The target was a non-ribosomal peptide synthetase module from Paenibacillus, or possibly a single domain of it. The site lay along its C-terminal helices, where hydrophobic residues such as Ile160, Leu164, Leu190 and Phe191 sat among charged ones, including Glu150, Glu154, Asp165, Arg167 and Glu194.

Target sequence: MAHRLATEYVKTCLQLTEAEMFSFIQMFVDQQVTLQVKVLENGNQEIVFQDDEGQEIVLSFEQKSGKYVCMGSCRLSNTRLANLMRIAVSEFKGSAIVNRIYSTYTMIYYYELGAVVKIVEAKGTIENIIYQYKDTLGQLEQMFLKQEIEREIEGVHQQINHLLDLRNALIETNIRSRIDSRLSQLTQRLFLLEA

The first template was a helical minibinder of 92 residues: MLRFEDFSPEAQALLRGAIRSAVRIYARTGELDLERTFERIVTKARLIYVLDYGDLGVTREQIREMAAEVLKRLRPELDALVEEVRRALRSR

Modelled complex:
């Protein structure tokens, strides 16, 4: 069995509710990983821990609309830490490109919605597809995404109607001008959503 | 008042968005929701008048009459797309 030299999480994306953020931190604590949680002035959080060589690993979470979004990369020499990250991507339906680095080759794992969808073996300039999941689940998830788009379309129509009603009730030119600017933005959003 | 063909190309594209949404909902649910489609066209017509025509005193009743004529004009296109989706779903 080949010895893994490192695991690189490239373009890792996690979108966590507050409860899920707590669970994510608890996963590391339960495995006796010492970590620090820094809460920044803007509400963003950084999770900091160290690998076996003492190198600092930072995961930055940006707070957006009540969720914590991590999009970034890290390199882990510790297999235990790499496995915690794999479990996190799976548990929280994340996406990632994961390079499992060996002495003469790299195995590249592509994750979407928490599951492996593609595995590539890279030797020098040669890449061989070892596995590619036939995307029946992706078809079902695409239907779910379309449902979320339709919810947003409905919300935009409701906002437009509200602004139009407010515009009719208000006579001040500066207020109407601000409403008209917002209506133009929502119109552009509708073009994108309904395309 | 204004017919579908009298609107600018951009306004026509906005109005056709209601048809695409109706077809997408049909493909997902099996139901063609003409009432929602009509109300979305009403909203879009209200919006077009504010942005393109400067709120020229058109009443809500006139807007709704215009939306009905727009839906009538676009209905054959909607029905053709729905039939294509129905056929595709049955062939699976």
């Amino acid at each position: 069995m080949a010895h893994r030299l490192a695991t690189e999480y490239v373009k890792t994306c996690l979108q966590l509710t507050e409860a899920e953020m707590f669970s994510f931190i608890q996963m590391f604590v339960d495995q006796q990983v010492t970590l620090q949680v820094k809460v920044l002035e803007n509400g963003n959080q950084e999770i900091v821990f160290q690998d076996d060589e003492g190198q600092e690993i930072v995961l930055s979470f940006e707070q957006k609309s009540g969720k914590y979004v991590c999009m970034g990369s890290c390199r882990l020499s510790n297999t235990r830490l790499a496995n915690l990250m794999r479990i996190a991507v799976s548990e929280f339906k994340g996406s990632a490109i994961v390079n499992r680095i060996y002495s003469t080759y790299t195995m590249i794992y592509y994750y979407e919605l928490g599951a492996v969808v593609k595995i590539v073996e890279a030797k020098g300039t040669i890449e061989n597809i070892i596995y590619q999941y036939k995307d029946t689940l992706g078809q079902l998830e695409q239907m779910f995404l379309k449902q979320e788009i339709e919810r947003e379309i409905e919300g935009v129509h409701q906002q437009i109607n509200h602004l139009l009603d407010l515009r009719n009730a208000l006579i001040e030119t500066n207020i109407r001008s601000r409403i008209d600017s917002r209506l133009s933005q929502l119109t552009q959003r509708l073009f994108l959503l309904e395309a | 008042m204004l017919r579908f063909e009298d609107f600018s190309p951009e306004a026509q594209a906005l109005l056709r968005g209601a048809i695409r949404s109706a077809v997408r909902i049909y493909a997902r649910t099996g139901e063609l929701d003409l009432e929602r489609t009509f109300e979305r066209i009403v909203t879009k017509a209200r919006l077009i008048y504010v942005l393109d025509y400067g709120d020229l005193g058109v009443t809500r009743e006139q807007i709704r009459e215009m939306a009905a004529e727009v839906l009538k004009r676009l209905r054959p296109e909607l029905d053709a797309l729905v039939e294509e989706v129905r056929r595709a779903l049955r062939s699976r």

All structures and binding effects described here were computed, not measured in a laboratory. Each mutant was compared with the template, meaning the best design up to that point.

Arg24His/Arg40Leu replaced binder arginines that, respectively, hydrogen-bonded to the backbone of target Glu194 and Ala195 and formed salt bridges with Glu150 and Glu154. Predicted binding was essentially unchanged, and the template stayed. His24 bonded to the target's Ile130 backbone, while Leu40 retained packing on His157. A new salt bridge from binder Arg36 to target Glu154 may have offset the losses.

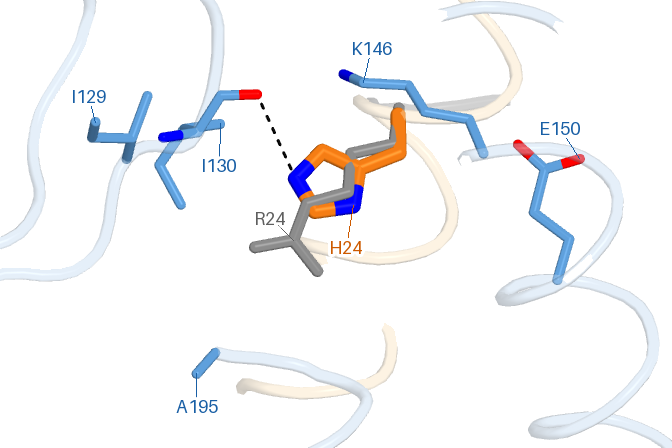
Arg24His near target Ile130, Glu150 and Ala195, with the old side chain gray, the new one orange and target residues blue. Dashes in these pictures mark polar contacts in a single prediction; the description keeps to bonds found in a majority of the models.

Leu14Phe/Ala18Ser altered the binder's first helix, where the leucine lay against target Thr187, Leu190 and Phe191 and the alanine grazed Glu194. The modelled interface improved, and this mutant became the template. Both new residues kept the same partners, although the pose shifted and binder Arg46 lost its hydrogen bond to target Asn161. An aromatic ring plausibly covered the hydrophobic patch more fully, but neither replacement was tested alone.

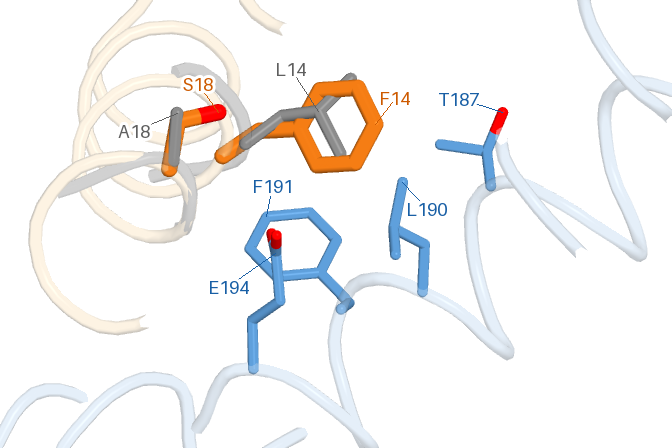
Leu14Phe/Ala18Ser beside target Thr187, Leu190, Phe191 and Glu194.

In Ser21Lys/Ala27Val/Arg46Trp, the serine had hydrogen-bonded to target Glu194, the alanine had brushed Leu140, Met143 and Phe144, and the arginine had paired with Asp165 while resting on Leu164. The mutant was predicted to diminish binding sharply and was discarded. In a shifted pose, Lys21 met target Glu150 and Ile153, Val27 met Tyr131, and Trp46 kept its neighbours without the salt bridge. Binder Arg20 also released the target's Glu194 backbone. Packing apparently could not compensate for these polar contacts.

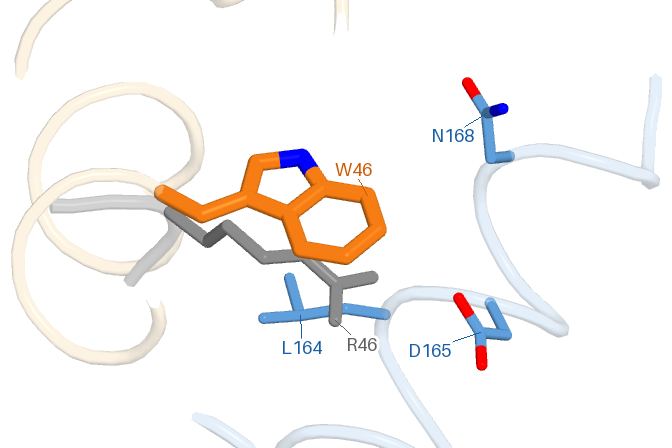
Arg46Trp beside target Leu164, Asp165 and Asn168.

Ala45Leu/Ser91Ala changed binder residues with no regular target contact. The modelled interface was about as good as before, so the template remained. Neither new side chain engaged the target, though the pose moved and binder Leu51 settled against target Asp180.

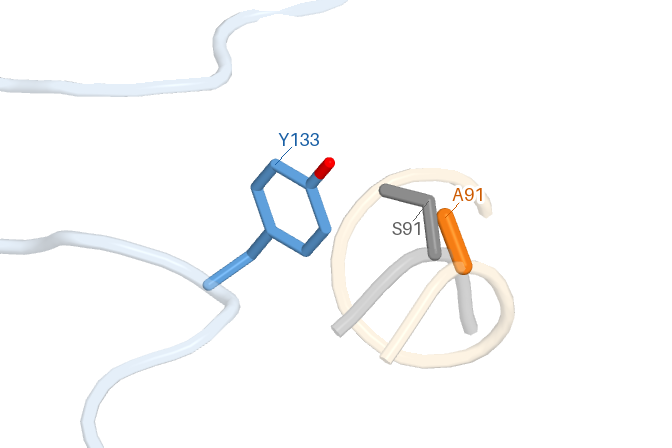
Ser91Ala with target Tyr133.

Leu2Lys/Ser21Thr/Leu47Ala involved a noncontacting loop residue, the serine bonded to target Glu194, and a leucine packed against target Ile160, Leu183 and Thr187. This combination was predicted to boost binding and was carried forward. Lys2 stayed clear of the target, Thr21 preserved the hydrogen bond, and Ala47 made only light contact. As the binder shifted, its Arg28 and Arg36 formed salt bridges with target Glu150 and Glu154, respectively, while its Arg24 lost its bonds to the target backbone. The smaller residue at 47 may have allowed this reseating, though the individual contributions were not separated.

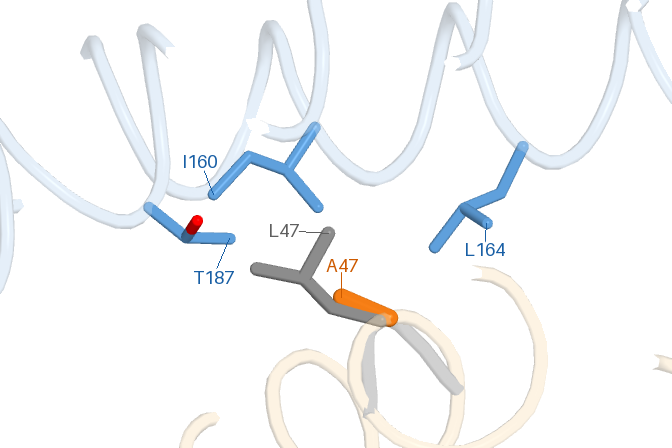
Leu47Ala facing target Ile160, Leu164 and Thr187.

Phe38Glu/Glu69Asn/Leu81Met replaced residues in the binder's second and third helices that had no steady hold on the target. Predicted binding held level, and the template was kept. The new residues also stayed out of the interface, which probably explained the tolerance.

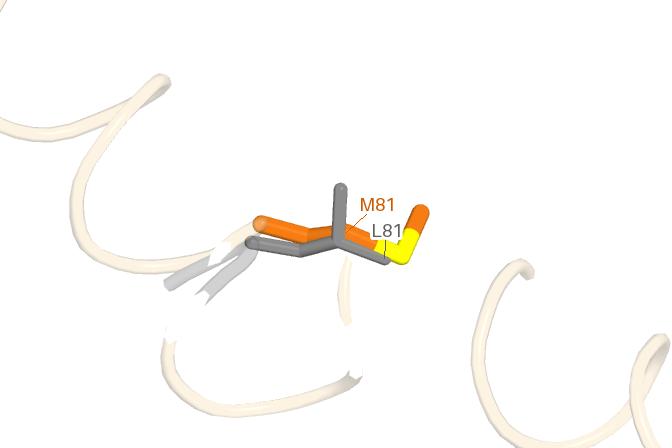
Leu81Met, with no target residue close enough to draw.

In Gly17Phe/Arg20Lys/Arg92Val, the glycine had just reached target Glu194, Arg20 had bonded to that residue's backbone, and Arg92 had no stable partner. The modelled interface deteriorated severely, and the mutant was dropped. No reliable pose emerged, so its contacts could not be read. Phenylalanine may have been too bulky for the glycine's space, or lysine a poor substitute in the backbone bond.

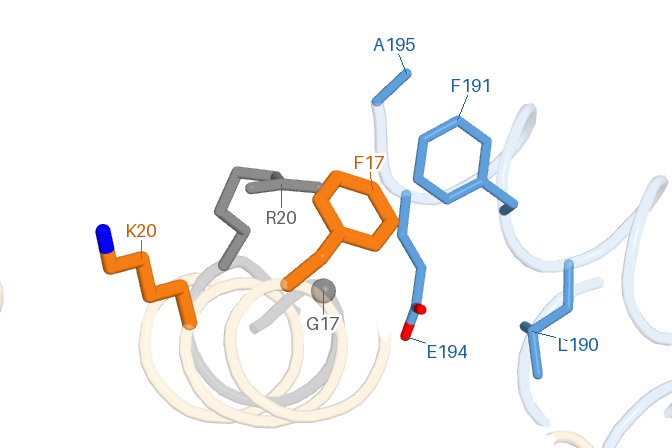
Gly17Phe/Arg20Lys overlaid on the template's pose near target Leu190, Phe191, Glu194 and Ala195.

Arg3Lys/Glu84Ala exchanged charged binder residues that lacked consistent target partners. The prediction showed no real difference in binding, leaving the template in place. Despite a shift in pose, neither replacement found a partner, suggesting that these positions contributed little.

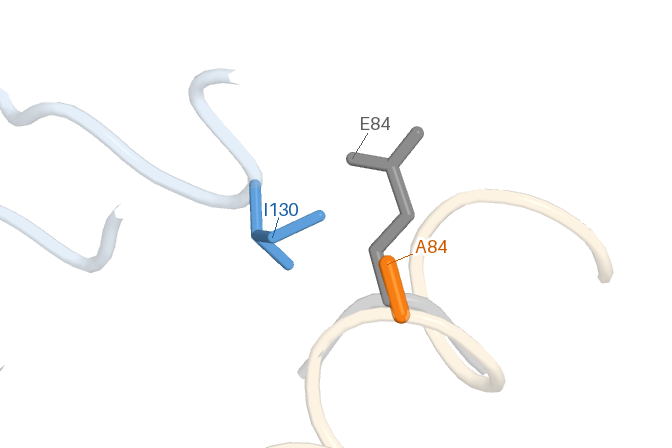
Glu84Ala with target Ile130.

Asp6Glu/Arg24Ala lengthened a noncontacting loop residue and trimmed an arginine that now only skimmed target Ile149, Glu150, Leu193 and Ala195. It was predicted to diminish binding and was set aside. The binder moved, placing Ala24 against target Leu140 and Phe144 and its N-terminal loop near target Arg86, Ser90 and Glu91. Binder Arg28 no longer packed on target Glu150, so the new contacts seemingly came with a poorer overall fit.

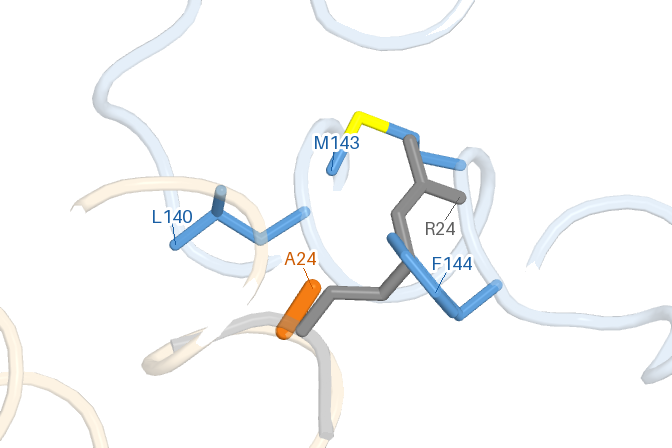
Arg24Ala near target Leu140, Met143 and Phe144.

Glu5Asp/Glu69Asn shortened binder side chains that made no lasting target contact. The modelled interface neither improved nor deteriorated appreciably, and the template stood. Both positions remained unengaged, so their length probably mattered little.

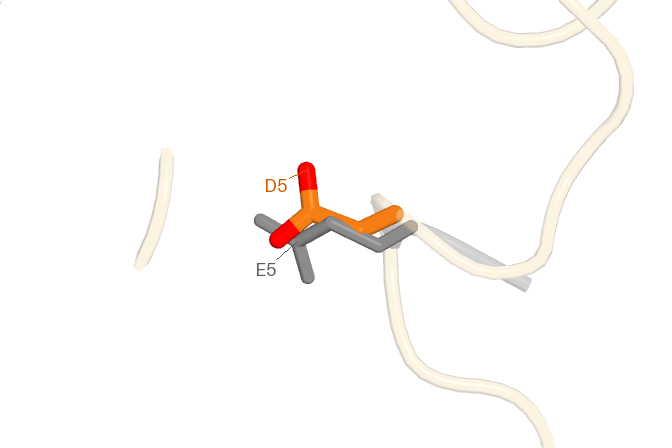
Glu5Asp, with no target residue within drawing range.

Arg3Lys/Arg24Ala paired earlier replacements, one at a noncontacting position and one at the arginine lightly touching target Glu150 and its surroundings. Predicted binding stayed much the same, and so did the template. The pose shifted, with Ala24 just reaching target Glu150. Arg24 thus appeared dispensable, and the earlier decline more likely involved Asp6Glu, alone or in combination.

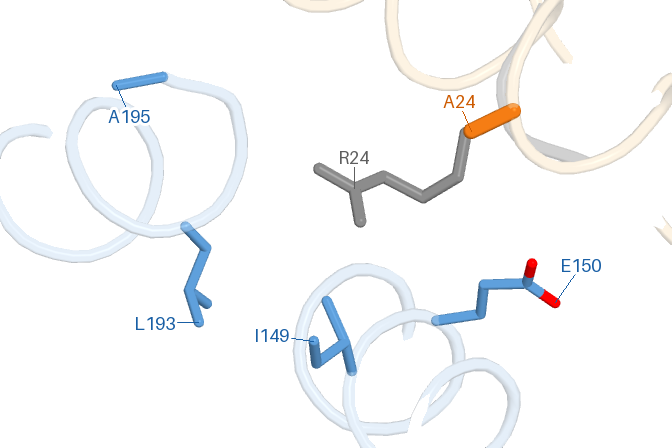
Arg24Ala among target Ile149, Glu150, Leu193 and Ala195.

Phe14Ala/Arg28His/Arg46Gln removed the ring lying on target Thr187, Leu190 and Phe191, along with the arginines paired with target Glu150 and Asp165. The modelled interface deteriorated, and the mutant was not kept. Ala14 scarcely reached the target, His28 offered Glu150 a hydrogen bond in place of a salt bridge, and Gln46 only packed on Leu164. The shifted binder gained contacts with target Tyr105, Glu121 and Ile130, but these apparently did not make up for the lost hydrophobic cover and charge pairing.

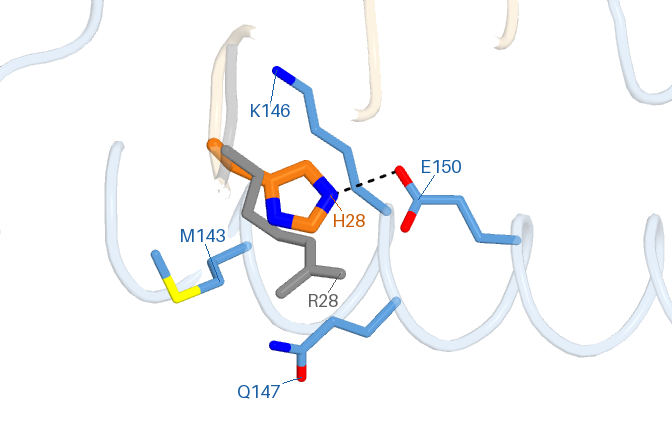
Arg28His near target Lys146, Gln147 and Glu150.

Ser18Val/Leu51Phe enlarged a serine at the edge of target Glu194 and a leucine nestled against target Asp180, Leu183 and Ser184. Binding was predicted to diminish steeply, so the template was retained. The model could not place this mutant with confidence. Crowding by the branched valine or the aromatic ring was a possible cause.

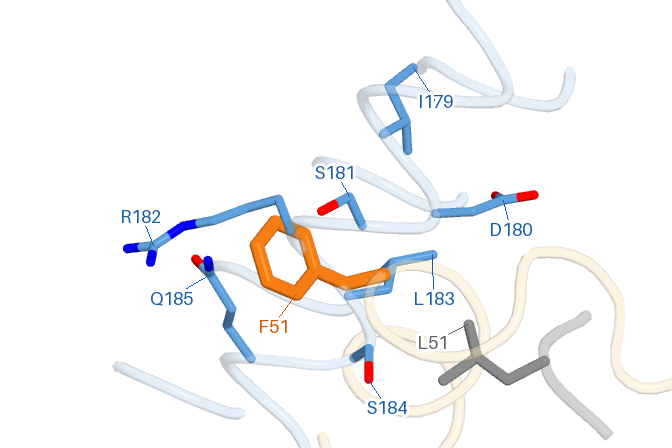
Leu51Phe overlaid on the template's pose near target Asp180, Leu183 and Ser184.

Thr21Ser/Tyr49Phe/Arg92Gln changed the threonine bonded to target Glu194 and residues with no dependable target contact. The modelled interface was comparable, and the template carried on. Ser21 kept the bond, suggesting that either small hydroxyl residue served, while Phe49 stayed unengaged and Gln92 reached target Tyr131 and Tyr133. Binder Arg24 regained its bonds to the target backbone as binder Arg36 lost its salt bridge, perhaps an even trade.

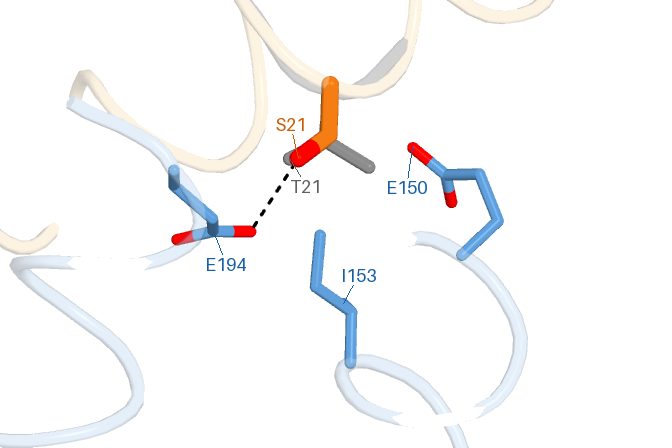
Thr21Ser near target Glu150, Ile153 and Glu194.

In Phe14Pro/Lys44Arg/Ala47Ile, the phenylalanine had covered the target's Phe191 patch, the lysine had lain on Leu190 and paired with Glu194, and the alanine had lightly touched Ile160, Leu164 and Thr187. A large drop in binding was predicted, and the mutant was abandoned. No trustworthy pose was obtained. Proline, which lacks a backbone amide hydrogen, may have disrupted the first helix, although the other replacements could also have contributed.

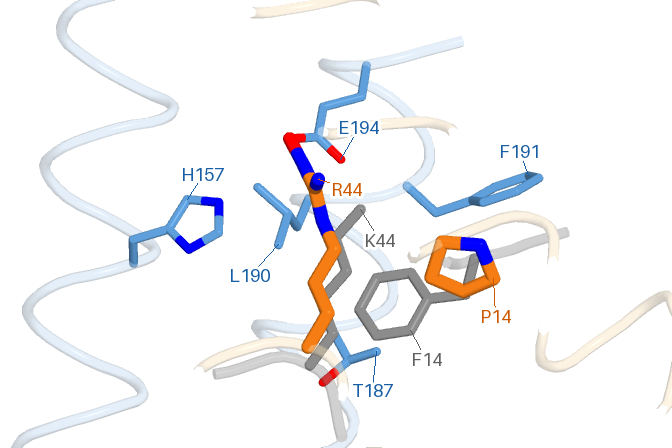
Phe14Pro/Lys44Arg near target His157, Thr187, Leu190, Phe191 and Glu194.

The best design overall carried Leu2Lys/Leu14Phe/Ala18Ser/Ser21Thr/Leu47Ala. It had a confidently modelled interface and was predicted to bind better than the starting design.

Final sequence: MKRFEDFSPEAQAFLRGSIRTAVRIYARTGELDLERTFERIVTKARAIYVLDYGDLGVTREQIREMAAEVLKRLRPELDALVEEVRRALRSR

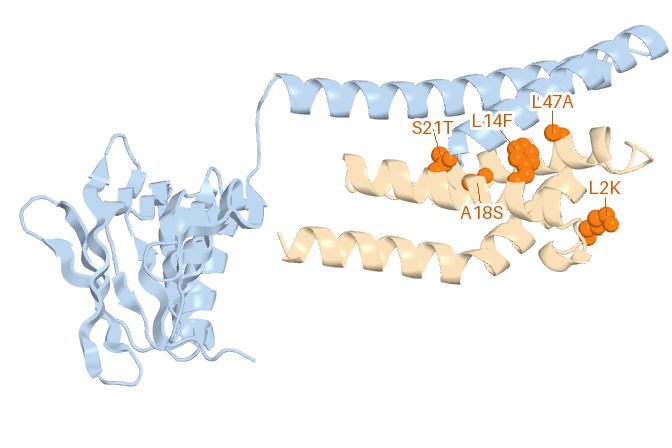
The final complex, with the target pale blue, the binder pale orange and side chains that differ from the start as orange spheres.

For this target, the predictions favored hydrophobic packing bordered by complementary charges. Binder position 14 suited a large hydrophobic residue over target Leu190 and Phe191, and position 21 a small hydroxyl residue bonding to Glu194. Alanine fitted at 47, while binder Thr43, Val50 and Leu51 supplied further packing. Binder Arg28, Arg36, Arg40, Lys44, Arg46 and Arg60 met the target's acidic Glu150, Glu154, Asp165 and Glu194, although Arg40 appeared replaceable. Binder Arg20 held the target's Glu194 backbone, and binder Asp55 paired with target Arg167. The predictions disfavored mutants that added bulk at 17, 18 or 51, put lysine at 21, placed alanine or proline at 14, or removed the charge at 46, though each of these was seen only alongside other replacements.